# Mutants of a minibinder against a DUF2190 family protein

The target is a DUF2190 family protein from Xanthobacteraceae.

Target sequence: MTLIGKARLKGFGRLLGAALATVLGTDAALALMPPYVYESARNNAASVLVIAVEKVTPPKREFGNCAVEGTVRTVERGTAYKVGENVTIDVPCATPDALPPIGGTIYQNVPDLKASKFGRAYLDANGKIVLSQYELLAAAP

Starting binder: SPALRRLVEEFERLEAKYEQVKDNIPPQLEFLYEDIREAVNLLQGRGPIGEPGENPPDWSPEQRLELIQYLQAEIAALSVEFDKLIAAMQ

Structure prediction before any mutation:
């Protein structure tokens, strides 16, 4: 593993273009979206749920969507879900040795996701996580 | 805005390429495409796959331009990768 290149660069198309040609062939860092984009996605999510995590099914590949099955512990926002409801939420995830794409997606570490007891999911009206916004929680808030 | 219209046009061209490669696309590139799509839709006040009825985020003109420029760079880079995939399928 190369430790260099995890620096996050924002909004530089010219730098990203040149670095991207190199980065796609190496494990060099590319920028996530600006922080206010993720903040806005969280603030505008139709539902915000704290779930008690019961089962995590990773993708067949080394990264993709983990199916996170659990029970709604708390409804922090929205009316589409009830406490005690069973849900399955797709959460972007990667194994420790994976080389997931560098860009706007935030990948949860598969072992960490499997070990988590609780998570906070930010969902759109269709029940899909908005801009990969999912938080691992050690304890119920 | 003219910058947003240009971004949307650039994304639509990328989408046409995606349709050509989607059955053979590496997951790295597909997730990047999906994130770009969601962000472009968000700028237009749409849901993640283009559904109507969303309000645009209340960002400053400077923040909007910053995100537009970021996405234009990502679209251009991903377009090159899609071109490589299309060429390899020929």
């Amino acid at each position: 593993m190369t430790l260099i290149g995890k620096a996050r660069l924002k909004g530089f198309g010219r730098l990203l273009g040149a670095a991207l040609a190199t980065v796609l062939g190496t494990d060099a860092a590319l920028a996530l979206m600006p922080p206010y984009v993720y903040e806005s996605a969280r603030n505008n999510a139709a539902s915000v749920l704290v779930i008690a995590v019961e089962k995590v099914t990773p993708p067949k590949r080394e990264f993709g969507n983990c199916a996170v099955e659990g029970t709604v512990r708390t409804v922090e926002r929205g009316t589409a879900y009830k406490v005690g409801e069973n849900v399955t939420i797709d959460v972007p995830c990667a194994t420790p040795d994976a080389l997931p794409p560098i860009g706007g997606t935030i990948y949860q570490n598969v072992p960490d996701l499997k070990a988590s007891k609780f998570g906070r999911a930010y969902l759109d009206a269709n029940g899909k996580i908005v801009l990969s916004q999912y938080e691992l929680l050690a304890a119920a808030p | 805005s003219p910058a947003l219209r240009r971004l949307v046009e650039e994304f639509e061209r990328l989408e046409a390429k995606y349709e050509q490669v989607k059955d053979n696309i590496p997951p790295q590139l597909e997730f990047l495409y999906e994130d770009i799509r969601e962000a472009v839709n968000l700028l237009q006040g749409r849901g993640p796959i283009g559904e109507p009825g969303e309000n645009p985020p209340d960002w400053s003109p400077e923040q909007r331009l910053e995100l537009i420029q970021y996405l234009q760079a990502e679209i251009a880079a991903l377009s090159v990768e899609f071109d490589k995939l299309i060429a390899a399928m020929q």

All structures and binding effects here are model predictions, and experiments might show something different.

## Q63T

Q63T is flagged in the prediction as probably binding far more loosely than the starting design. In helix 3, the binder's Gln63 rests against target Tyr36 and hydrogen-bonds to it through the backbone. The mutant cannot be placed reliably on the target. Threonine, shorter and branched near the backbone, may suit this helical contact poorly, and Gln63 stays.

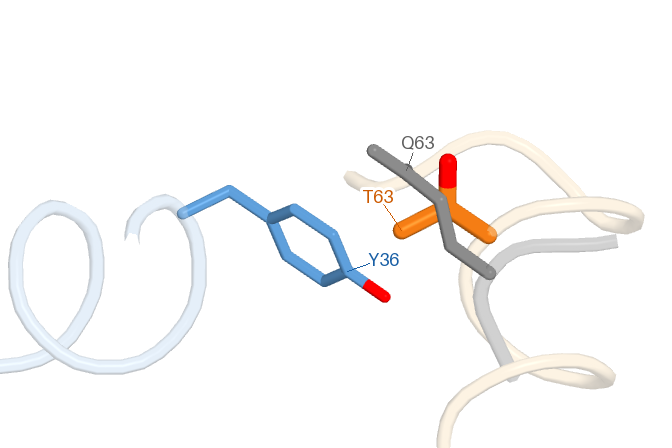
Q63T beside target Tyr36, with the old side chain in gray, the new one in orange and target residues in blue. Only one of the repeated predictions is pictured each time, with dashes for its possible hydrogen bonds; the discussion ignores those that don't recur across predictions.

## A39W

Engineered into the starting design, A39W greatly loosens predicted binding. The binder's Ala39, in helix 2, sits against target Met33, whereas the tryptophan mutant has no dependable docked position. There is probably too little room for an indole ring, and Ala39 stays.

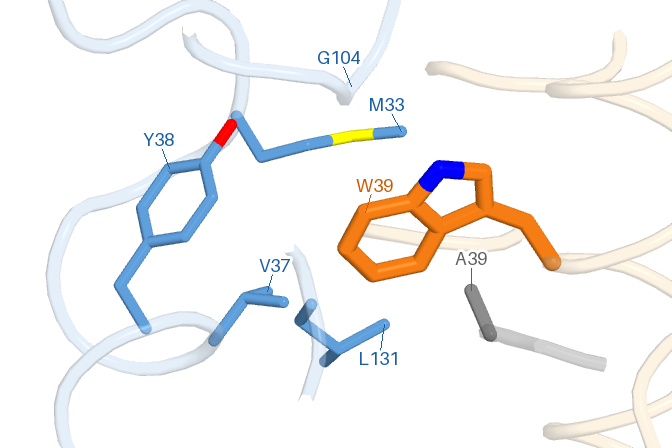
A39W with target Met33, Val37, Tyr38, Gly104 and Leu131.

## Q63M and A73W

From what the model says, Q63M with A73W likely diminishes binding. In helix 3, this pair replaces the glutamine touching target Tyr36 and an alanine with no consistent target contact. The mutant's placement is uncertain, and either mutation could be responsible. Neither is kept.

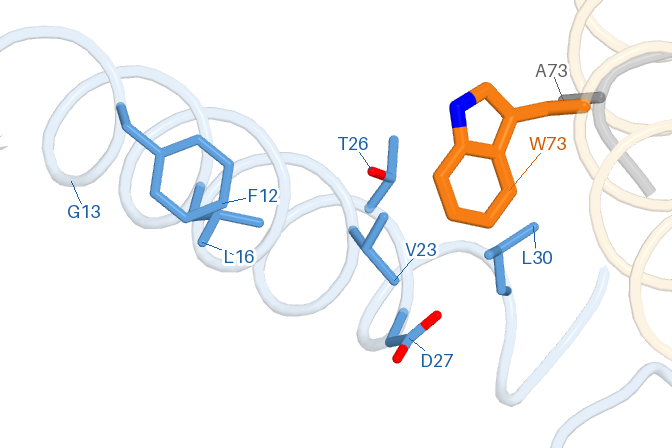
A73W with target residues including Phe12, Leu16, Val23 and Leu30.

## E38Q

If E38Q is engineered into this binder, the target is predicted to find it a far tighter partner. At this helix 2 position, both residues touch target Leu131 and hydrogen-bond to its backbone. The binder shifts, however: its Leu42 meets target Ser40 and Ala41, and its Glu51 is no longer near the like-charged target Asp124.

Glutamine may fit better because it costs less to bury and can donate a hydrogen bond as well as accept one. This mutant becomes the best design so far.

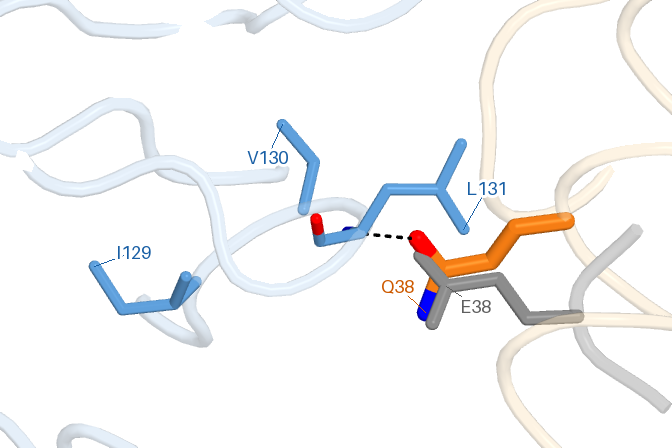
E38Q with target Ile129, Val130 and Leu131.

## A39V

The A39V mutant's computed binding parallels that of the best design so far. Valine keeps the contact with target Met33 and adds Val37 and Leu131, but binder Leu42 leaves target Ser40 and Ala41. The gains and losses may cancel. The site seems to accept modest extra bulk, though Ala39 is retained.

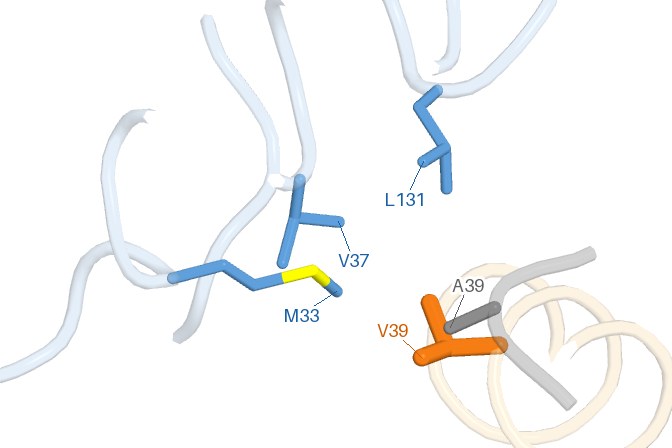
A39V with target Met33, Val37 and Leu131.

## N55T

Given N55T, predicted binding drops. In the best design so far, the binder's loop residue Asn55 hydrogen-bonds to the backbone of target Asn43 and, through its own backbone, to target Asn44. Threonine makes no lasting contact, which suggests that the loop loses an anchor. Asn55 stays.

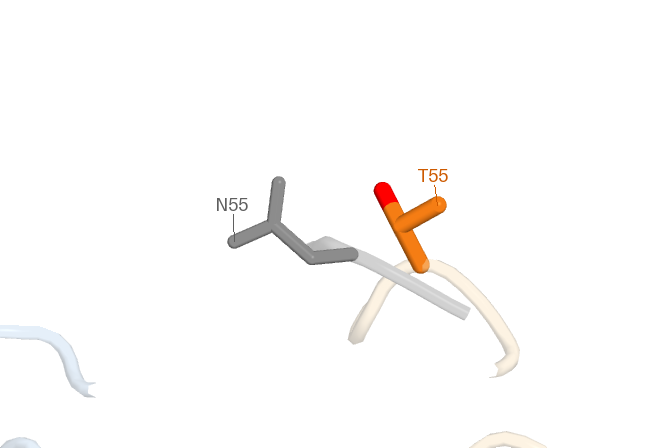
N55T, with the old binder overlaid on the new pose and no target residue near enough to draw.

## F31D and D35E

The pair F31D and D35E is predicted to bind more loosely than the best design so far. In helix 2, Phe31 lies against target Gly64, Asn65, Thr105 and Tyr107, while aspartate offers only a hydrogen bond to Tyr107. Binder Asp35 hydrogen-bonds to the side chain and backbone of target Thr105, and the longer glutamate bonds to the Gly104 backbone instead. Lost aromatic packing is a plausible cost, but the two effects are not separated. Both mutations are dropped.

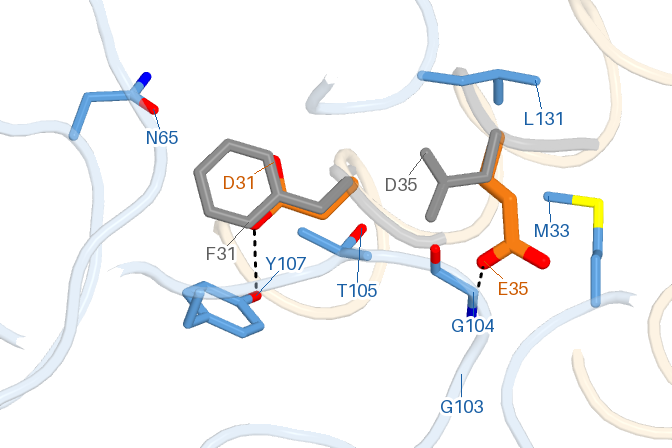
F31D and D35E with target residues including Asn65, Gly104, Thr105 and Tyr107.

## F31S

Introduced into the best design so far, F31S sharply loosens modelled binding. Serine only grazes target Thr105 and Tyr107, and the binder shifts, its Leu32 and Leu42 losing contacts too. The phenylalanine ring probably helps seat helix 2 in a way that small polar side chains cannot. Phe31 stays.

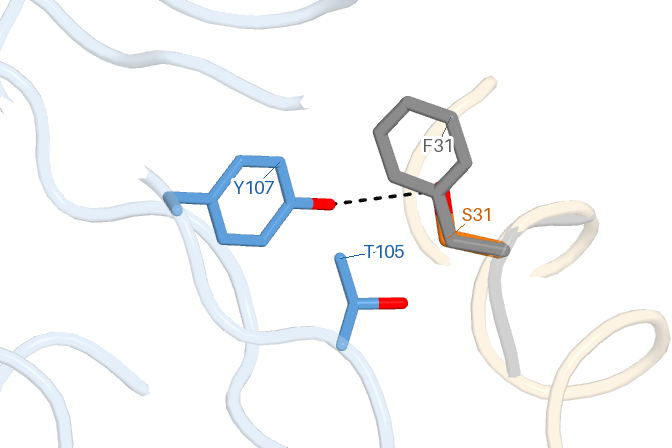
F31S with target Thr105 and Tyr107, the old binder overlaid on the new pose.

## Q28E

According to the model, Q28E likely enhances binding by a large margin. In helix 2, glutamate keeps glutamine's contacts with target Phe63 and Pro101 and adds a salt bridge to Arg61. A complementary charge on a side chain of nearly the same shape probably explains the gain. Q28E is carried forward with E38Q.

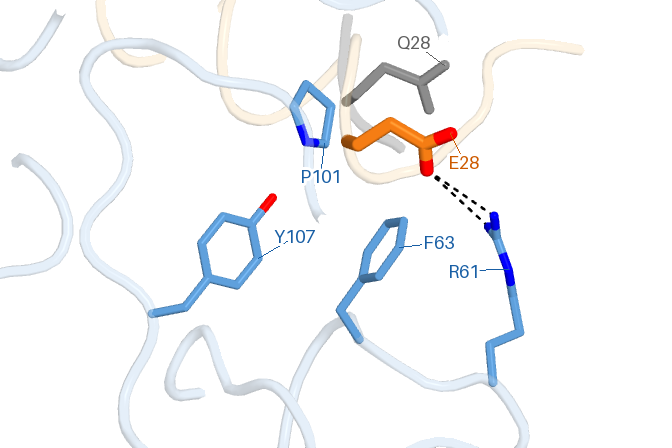
Q28E with target Arg61, Phe63, Pro101 and Tyr107.

## E28D and Y70W

With E28D and Y70W built in, the target is expected to find the binder an essentially unchanged partner. Binder Asp28 still touches target Phe63 and Pro101 but lacks the salt bridge. In helix 3, tryptophan gives up Tyr70's hydrogen bond to the target Ala31 backbone and lies against target Met33, Gly103 and Gly104. New packing may offset the losses. Neither mutation is kept.

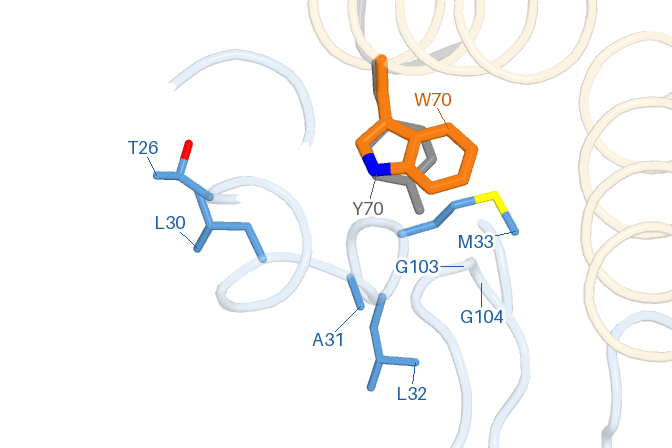
Y70W with target residues including Ala31, Leu32, Met33, Gly103 and Gly104.

## P48A and G53L

The mutant carrying P48A and G53L outperforms the best design so far in predicted binding. In the binder's loop, Pro48 touches target Asn44 and Val130, whereas alanine only brushes Asp124 and Val130. Binder Leu53 reaches target Asn44, where glycine had no stable contact, and binder Pro57 and Trp59 gain a contact and a hydrogen bond, respectively, with target Ser40.

The loop may settle more favorably, though neither mutation can be credited alone. Both are carried forward.

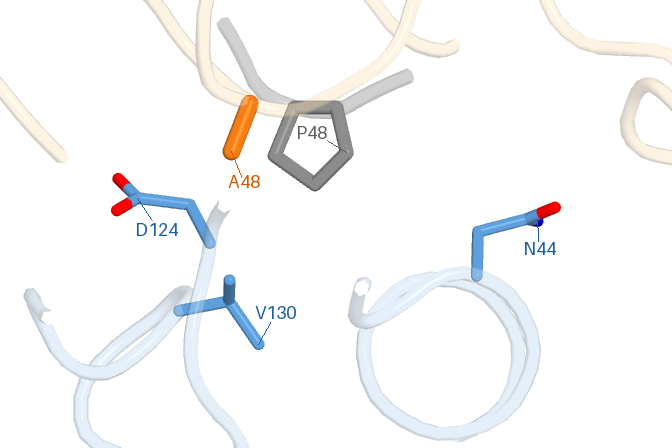
P48A with target Asn44, Asp124 and Val130.

## D35Y and Y70F

Given D35Y and Y70F, computed binding stays about level. Binder Tyr35 trades the hydrogen bonds to target Thr105 for packing against Met33, Gly103 and Gly104. Binder Phe70 touches target Ala31 and Met33 but loses the hydrogen bond that Tyr70 now makes to the target Gly104 backbone. Packing may compensate for the missing polar contacts. The pair is set aside.

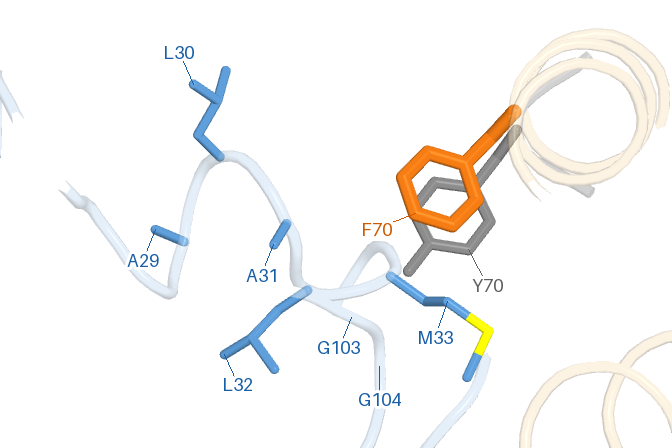
Y70F with target residues including Ala31, Leu32, Met33 and Gly104.

## E28I and D35W

E28I with D35W is flagged by the model as probably far looser than the best design so far. Binder Ile28 keeps contact with target Phe63 and Pro101 but has no charge to pair with Arg61. Binder Trp35 lies against target Met33, Gly103 and Gly104, without the hydrogen bonds to Thr105. These polar losses may add up, and neither mutation is kept.

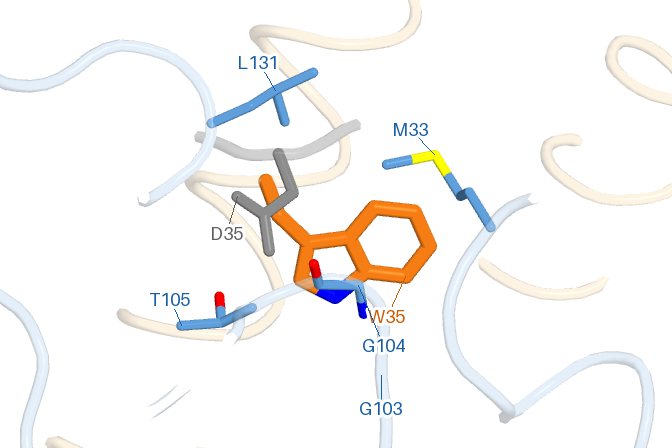
D35W in the double mutant, with target Met33, Gly103, Gly104, Thr105 and Leu131.

## D35W

Engineered alone into the best design so far, D35W loosens predicted binding. The hydrogen bonds to target Thr105 again disappear. Tyrosine touched the same target residues and was tolerated alongside Y70F, so the contacts do not fully explain this result. The drop is smaller than with E28I included, suggesting that isoleucine carries its own cost. Asp35 stays.

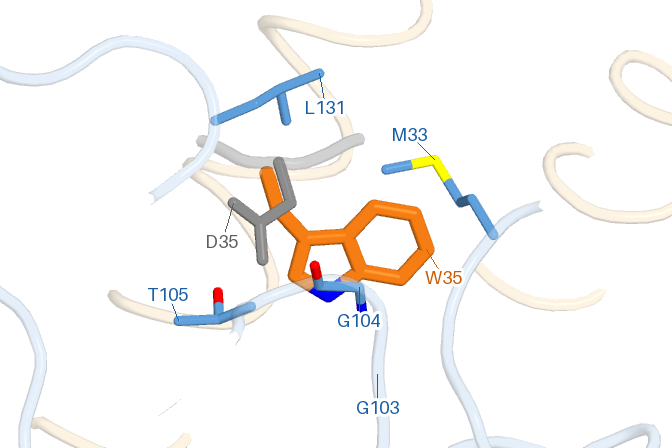
D35W with target Met33, Gly103, Gly104, Thr105 and Leu131.

## P27W

By the model's account, P27W likely has little effect on binding. In helix 2, tryptophan keeps proline's contacts with target Arg61 and Gly64 and adds Phe63. Binder Phe31 meanwhile loses target Pro92 and Thr105, perhaps cancelling any benefit. Pro27 stays.

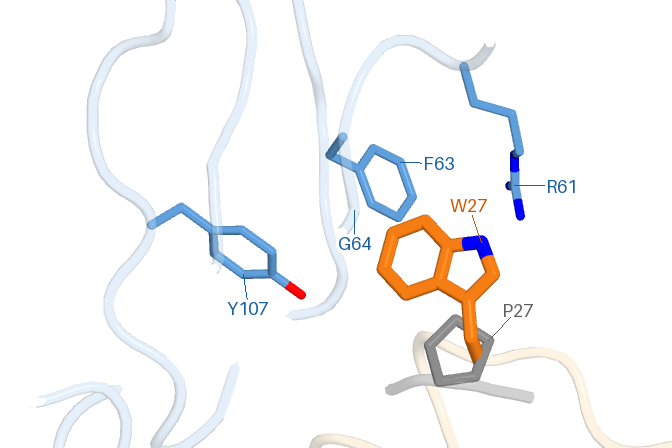
P27W with target Arg61, Phe63, Gly64 and Tyr107.

## E28D

If E28D is introduced alone, the target is predicted to find the binder much the same partner. The shorter aspartate keeps contact with target Phe63 and Pro101 but loses the salt bridge to Arg61. A negative charge nearby may therefore matter more than the direct bridge. Glu28 is retained.

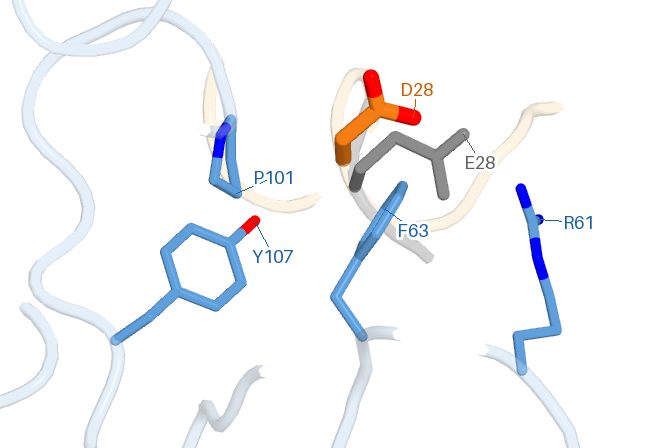
E28D with target Arg61, Phe63, Pro101 and Tyr107.

## Q28E, E38Q, P48A and G53L together

The best design overall carries these four mutations. It has a confidently modelled interface and is predicted to bind far better than the starting design.

Final binder: SPALRRLVEEFERLEAKYEQVKDNIPPELEFLYEDIRQAVNLLQGRGAIGEPLENPPDWSPEQRLELIQYLQAEIAALSVEFDKLIAAMQ

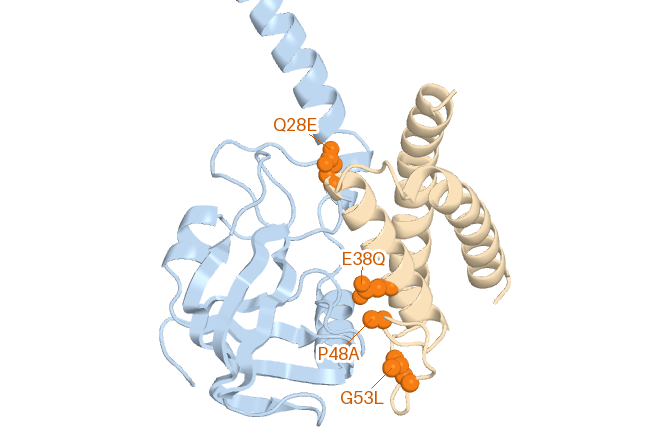
The final complex, with the target in pale blue, the binder in pale orange and the side chains changed from the start as orange spheres.

Along binder helix 2, the predictions favor an acidic residue at 28 near target Arg61, phenylalanine at 31 against target Tyr107, and neutral glutamine at 38 beside the target Leu131 backbone. Binder Asp35 suits target Thr105, although tyrosine is tolerated together with Y70F. Position 39 does best with a small side chain, alanine or valine, against target Met33.

In binder helix 3, they favor keeping Gln63 against target Tyr36 and accept an aromatic ring at 70 against target Met33. In the loop, they favor Ala48 and Leu53 as a pair and asparagine over threonine at 55. Substitutions to avoid, on these predictions, are small polar residues at 31, tryptophan at 35 or 39, threonine at 63, a negative charge at 38 and loss of the negative charge at 28.